# A minibinder against the acidic strands of GreB

The target was GreB, a bacterial transcription elongation factor that helps rescue backtracked RNA polymerase.

Target sequence: MARKNSSQGSNNNSQGQQQHYMTPKGYATLEKELHWLLHDERPKIVEIVSWAAGNGDRSENGDYIYNKKRLREIDCRVRYLTKKLENTTIVDPRSQQNLERVYFGAKVTYIREDEREVTVHLVDVDEADFREGRINWRSPVGIALMKAEEGDVVKVRVDGGIEEIEIIEISYPLEG

The binder was a helical miniprotein of 76 residues, starting from this sequence: SREILEKYMPQFKEYRLALFDIVKYGNLTKAEKKEVKNGIKAYNRQHYAGVDNGDVDYAEEMLNKIYDLYEKFKGR

Modelled complex:
Amino acid sequence: MARKNSSQGSNNNSQGQQQHYMTPKGYATLEKELHWLLHDERPKIVEIVSWAAGNGDRSENGDYIYNKKRLREIDCRVRYLTKKLENTTIVDPRSQQNLERVYFGAKVTYIREDEREVTVHLVDVDEADFREGRINWRSPVGIALMKAEEGDVVKVRVDGGIEEIEIIEISYPLEG
Amino acid sequence: SREILEKYMPQFKEYRLALFDIVKYGNLTKAEKKEVKNGIKAYNRQHYAGVDNGDVDYAEEMLNKIYDLYEKFKGR
């Protein structure tokens, strides 16, 4: 189960409905990106745009055009990250060690119909990394695994139909 | 041969599922449940390593180990 801070639980289960969760590591990673964009990358791009603006007609200057686009992308990303970090609850695995079912943050080993073992770590979409086994907890696999326990057989919607998967291990790894 | 491995795989799966049923519904202590779960995980990996390598003897050895685990806890 995703941990909720007891000080907020009763007052504002508001009309918004959706809970936004991140792992401590994922949250820290996004904080670092936001800080880097604000204090490092954006100022550099602003200087390049200013330099390029002095090189002639702005509408036909490739350096000006490309770096203005990059600046807009940075500002869009900054707005996204700022809102994301404000609206996200950190789910700390230290509070999840007694859980026996799959919730946000779980590391789940399951067996596919072809008897292959798969291990996934259920995280936020912004933490997902297929090569590292981190998947969005709201993906089809994540949804199918939610609240299941070891030994359960659950159905996952895939291309071409439904596949049954068998859960053999659930854990909540402490960071590292 | 591959024919023998294909006969072993469904037998192994039956014992794995039966053992999880014993964990869920049987009269086991916490320590016994942990023993069964750890055995399932270990023998499953080893059985399918044998299957993947075409190693009939090793896959059969792991089938026998999960069978022994089942026999130890059946009826509990």

The site lay mostly on strands of GreB, where Ile111 and Ile168 offered nonpolar surface among the acidic Glu115, Glu117, Asp152, Glu166 and Glu169. Glu150 sat in a loop beside Gly151. The binder faced this surface with its first and second helices.

All structures and binding outcomes here were computed, and none came from an assay. Each variant was built on and compared with the baseline, the best design up to that point.

## The first helix and the surface around Gly151 and Glu166

F20W enlarged the binder's Phe20, which rested against target Glu150, Gly151 and Ile168. Predicted binding was far stronger, and the variant became the baseline. Trp20 kept those contacts and added a hydrogen bond to target Glu166, although binder Lys37 stopped packing against Glu150. The indole probably helped by combining a broad face with an NH donor.

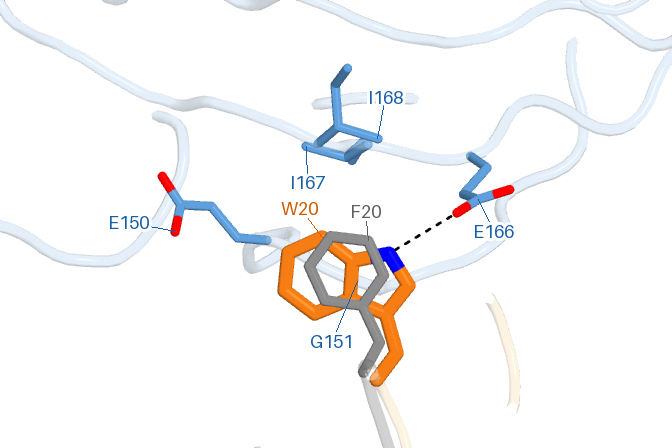
F20W is shown near Glu150, Gly151, Glu166 and Ile168, with the old side chain gray, the new one orange and target residues blue. Here and below, any dashes link polar atoms that lie close in one sampled model; the text counts only contacts that most of the models share.

K13Y and L17E replaced the binder's Lys13, salt-bridged to target Glu115, and Leu17, which grazed target Glu166. The variant scored far below the baseline and could not be placed reliably. Removing a positive charge and adding a negative one both plausibly suited this acidic surface poorly.

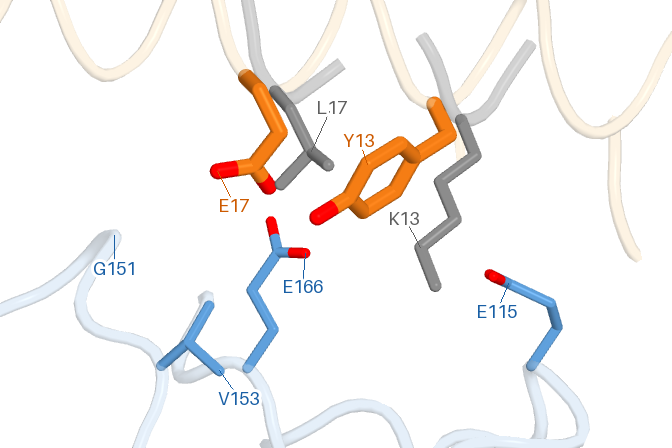
K13Y and L17E are shown with target Glu115, Val153 and Glu166.

W20Y put a phenol in place of the indole that covered target Glu150, Gly151 and Ile168 and bonded to Glu166. Predicted binding was much weaker, with no dependable binding geometry. Tyrosine can also donate a hydrogen bond, so the shape of the ring and the placement of its donor probably mattered.

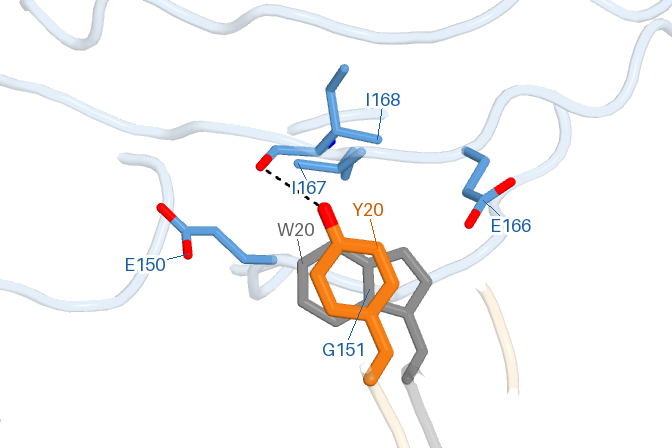
W20Y is shown with target Glu150, Gly151, Glu166 and Ile168.

W20K changed the same tryptophan, while Y48N replaced a second-helix tyrosine that lay against target Glu115 and hydrogen-bonded to it. The pair was predicted to destabilize the complex greatly, and the binder's position became uncertain. A complementary charge apparently could not make up for losing both rings.

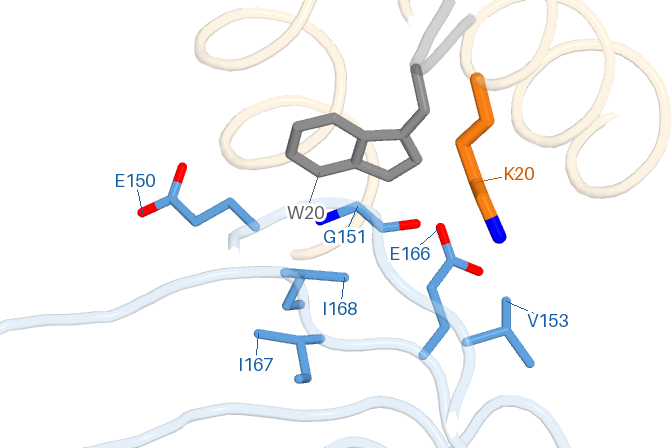
W20K is shown with target Glu150, Gly151, Glu166 and Ile168.

W20N alone swapped the indole spanning target Gly151 and Ile168 for a small amide. The modelled interface deteriorated sharply, leaving no trustworthy arrangement. Asparagine was probably too short to cover that surface while reaching target Glu166.

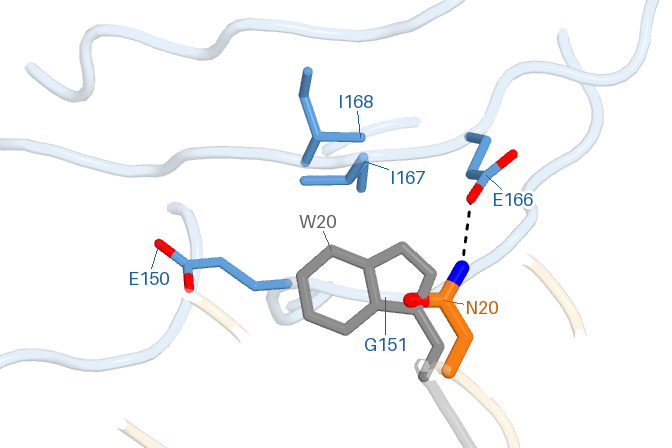
W20N is shown with target Glu150, Gly151, Glu166 and Ile168.

L17K put a positive charge where the binder's Leu17 had brushed target Glu166. The variant was predicted to bind worse, even though Lys17 formed a salt bridge with that glutamate. The contacts did not explain the loss, though competition with binder Arg16, already paired with Glu166, was one possibility.

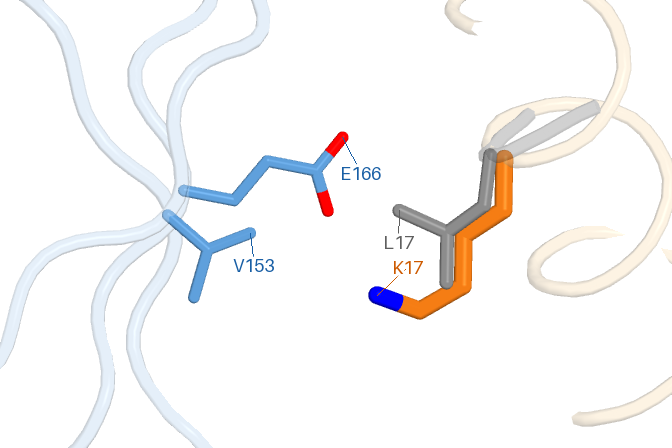
L17K is shown with target Val153 and Glu166.

## The flanking salt bridges

W20F removed the binder's indole donor to target Glu166, and R45K shortened a second-helix arginine paired with target Glu117. Together they scored far below the baseline. Phe20 kept the packing without the hydrogen bond, Lys45 only skimmed Glu117, and binder Lys24 lost its bond to the target's Gly151 backbone. Given the earlier F20W result, the reversion probably explained much of the drop, leaving the cost of R45K unknown.

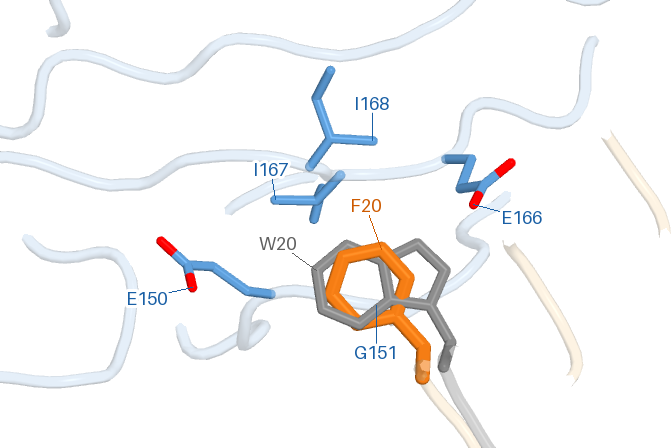
W20F is shown with target Glu150, Gly151, Glu166 and Ile168.

K13N and K24Q neutralized two first-helix lysines. Lys13 had paired with target Glu115, while Lys24 had paired with target Asp152, lain against Gly151 and bonded to its backbone. Predicted binding fell steeply, and no reliable placement emerged. Lost charge pairing was the likely cause, though the share of each lysine was unresolved.

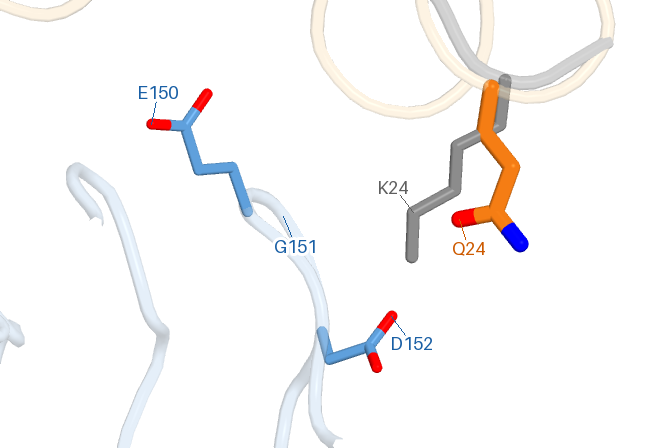
K24Q is shown with target Glu150, Gly151 and Asp152, with the variant overlaid on the baseline's pose.

## The second helix and the rim near Arg116

Q46S shortened the binder's Gln46, which had no persistent contact with GreB. Predicted binding was essentially unchanged, and the baseline stayed. Ser46 likewise found no partner, consistent with a position outside the interface.

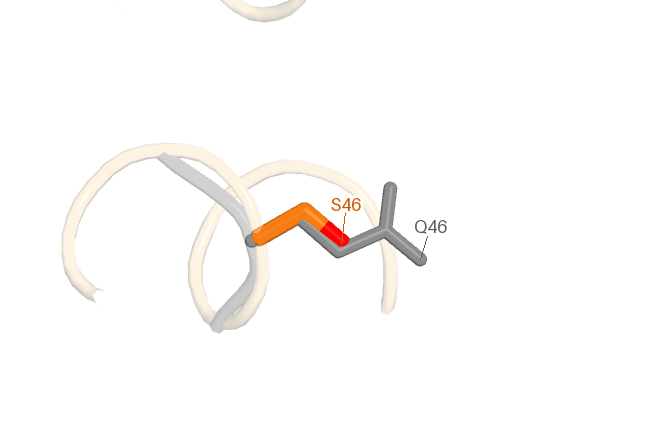
Q46S is shown with no target residue close enough to draw.

D52W placed a large ring at the binder's Asp52, also without a steady target partner. The variant scored about level with the baseline and was not kept. Trp52 leaned against target Arg116, but this peripheral contact apparently brought little net benefit.

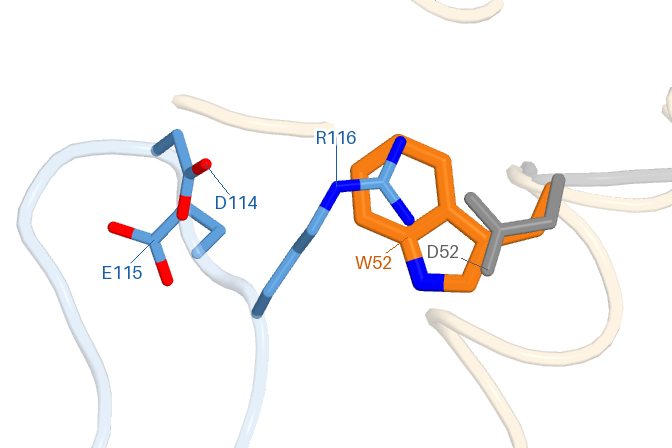
D52W is shown with target Asp114, Glu115 and Arg116.

## Both helices around Glu150, Ile168 and Glu169

L17F enlarged the binder leucine that grazed target Glu166, and K41D reversed the charge of second-helix Lys41, which lay along target Ile168 and Glu169 and formed a salt bridge with the latter. The variant was predicted to bind far worse and had no well-defined docking. Repulsion between Asp41 and Glu169 was plausible, but the bulkier Phe17 may also have contributed.

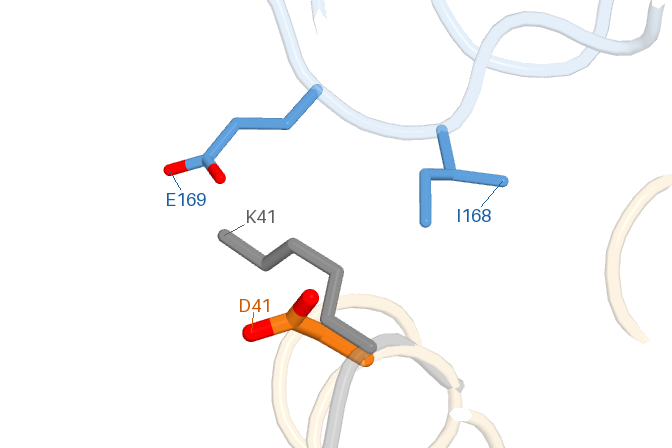
K41D is shown with target Ile168 and Glu169, with the variant overlaid on the baseline's pose.

P10K replaced a first-helix proline with no lasting target contact, and K41R replaced the lysine beside target Ile168 and Glu169. The modelled interface improved, and both substitutions entered the baseline. Arg41 kept the packing, moved the salt bridge to target Glu150 and hydrogen-bonded to the Ile168 backbone, as a branched guanidinium group allows. Lys10 made no steady contact but might have helped the helix or the overall charge, so the credit could not be divided.

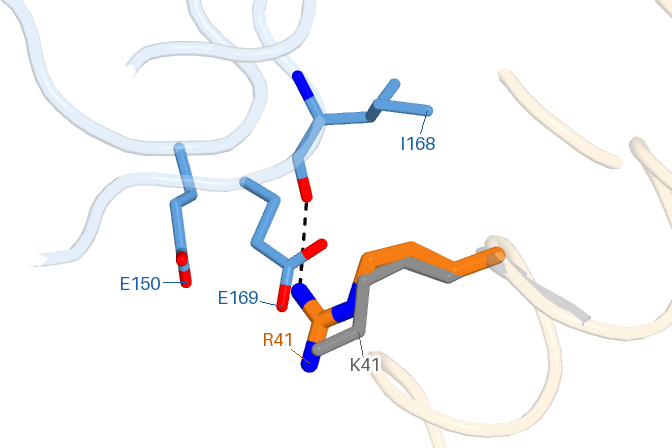
K41R is shown with target Glu150, Ile168 and Glu169.

L17I altered the binder leucine at the edge of target Glu166, and K24N shortened the lysine that held target Asp152 and the Gly151 backbone. Predicted binding was far weaker. Ile17 had no regular partner, and Asn24 only brushed target Glu150 and Gly151. Losing the lysine's reach and charge seemed the likelier cause, although isoleucine also favors helices less than leucine does.

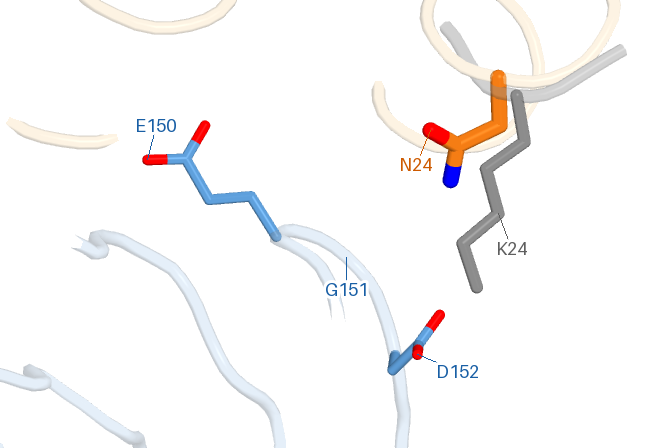
K24N is shown with target Glu150, Gly151 and Asp152.

## The second helix across the strands

Y48M exchanged the binder tyrosine resting on target Glu115 for a flexible thioether. The variant scored about the same as the baseline and was set aside. Met48 kept that contact, so the ring appeared dispensable. Binder Met9 also settled against Glu115, and binder Asp52 paired with target Arg116, without an evident net gain.

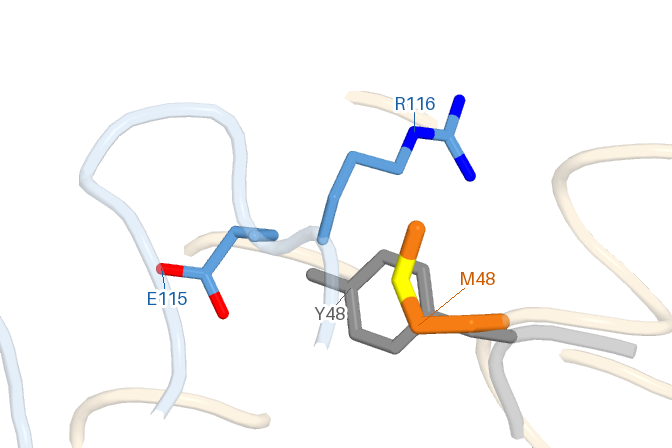
Y48M is shown with target Glu115 and Arg116.

R41Y replaced the binder arginine that linked target Glu150 to the Ile168 backbone. The modelled interface deteriorated badly. Tyr41 still lay against target Ile168 and Glu169 and hydrogen-bonded to Glu169, but this presumably could not repay the lost salt bridge and backbone bond.

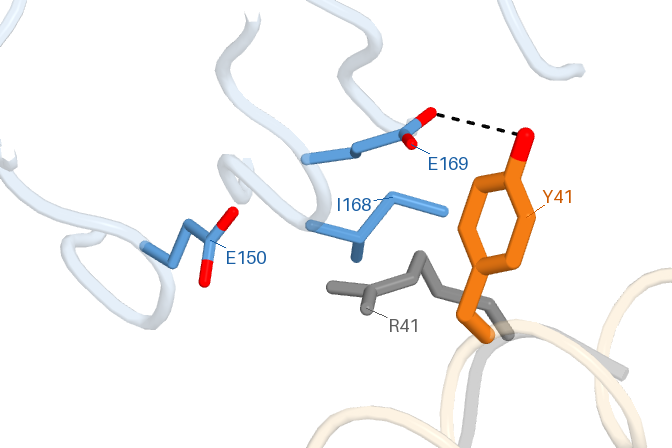
R41Y is shown with target Glu150, Ile168 and Glu169.

N44F replaced the binder's Asn44, hydrogen-bonded to target Glu117, while Y48M again replaced the tyrosine on target Glu115. The pair was predicted to stabilize the complex and was carried forward. Phe44 lay against target Ile111 and Glu117, and the binder's Met9, Met48 and Asp52 made the contacts seen with Y48M alone. Because that substitution had been neutral by itself, the gain probably came from Phe44 covering nonpolar surface, at least with Met48 present.

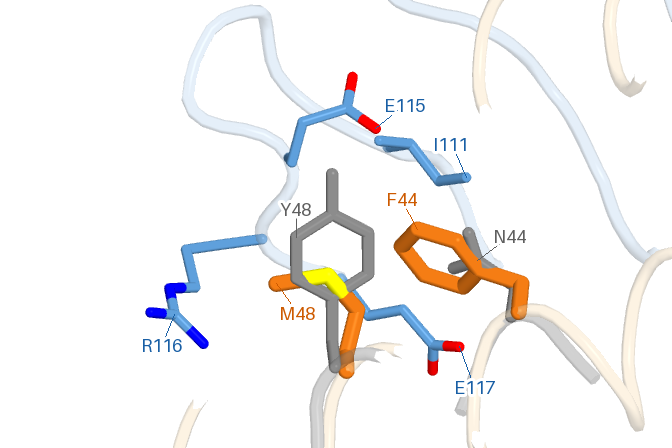
N44F and Y48M are shown with target Ile111, Glu115, Arg116 and Glu117.

M9H changed the first-helix methionine touching target Glu115, and R41V removed the arginine bonded to target Glu150 and the Ile168 backbone. The variant scored below the baseline. His9 kept the packing and added a hydrogen bond to Glu115, which gained packing from binder Lys13 but lost it from Met48. Val41 still touched target Ile168 and Glu169 but made no polar bonds, a plausible though unisolated cause of the decline.

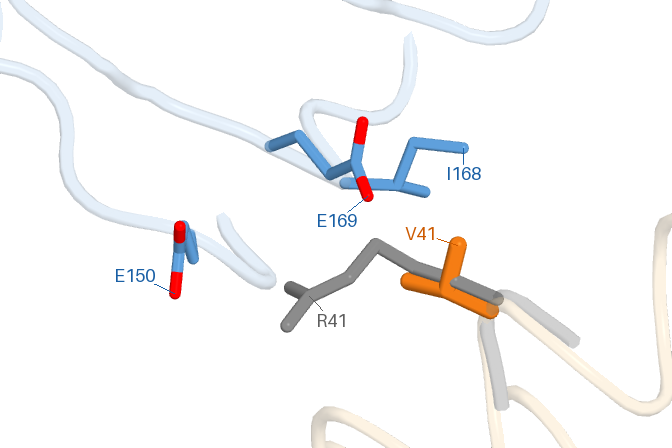
R41V is shown with target Glu150, Ile168 and Glu169.

## The whole interface

The best design carried P10K, F20W, K41R, N44F and Y48M. It was predicted to bind far better than the start, with a confidently modelled interface.

Final sequence: SREILEKYMKQFKEYRLALWDIVKYGNLTKAEKKEVKNGIRAYFRQHMAGVDNGDVDYAEEMLNKIYDLYEKFKGR

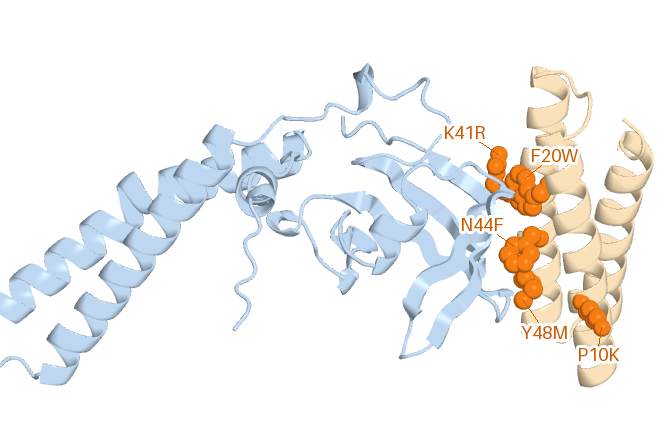
The final complex is shown with the target pale blue, the binder pale orange and side chains that differ from the start as orange spheres.

The predictions favored aromatic cover for GreB's isoleucines, surrounded by long, positive side chains. Tryptophan at binder position 20 had the clearest support, covering target Gly151 and Ile168 while bonding to Glu166. Phenylalanine at position 44 suited target Ile111, and arginine at 41, introduced alongside Lys10, joined target Glu150 to the Ile168 backbone. The binder's Lys13, Lys24 and Arg45 appeared worth keeping, though they were changed only in paired substitutions, and its Arg16 and Lys37 formed salt bridges but were never varied.

Binder position 48 accepted tyrosine or methionine, and positions 46 and 52 tolerated the substitutions tried. The predictions disfavored smaller residues at position 20, lysine at 17, and variants that removed positive charges from the interface or set acidic side chains against GreB's glutamates.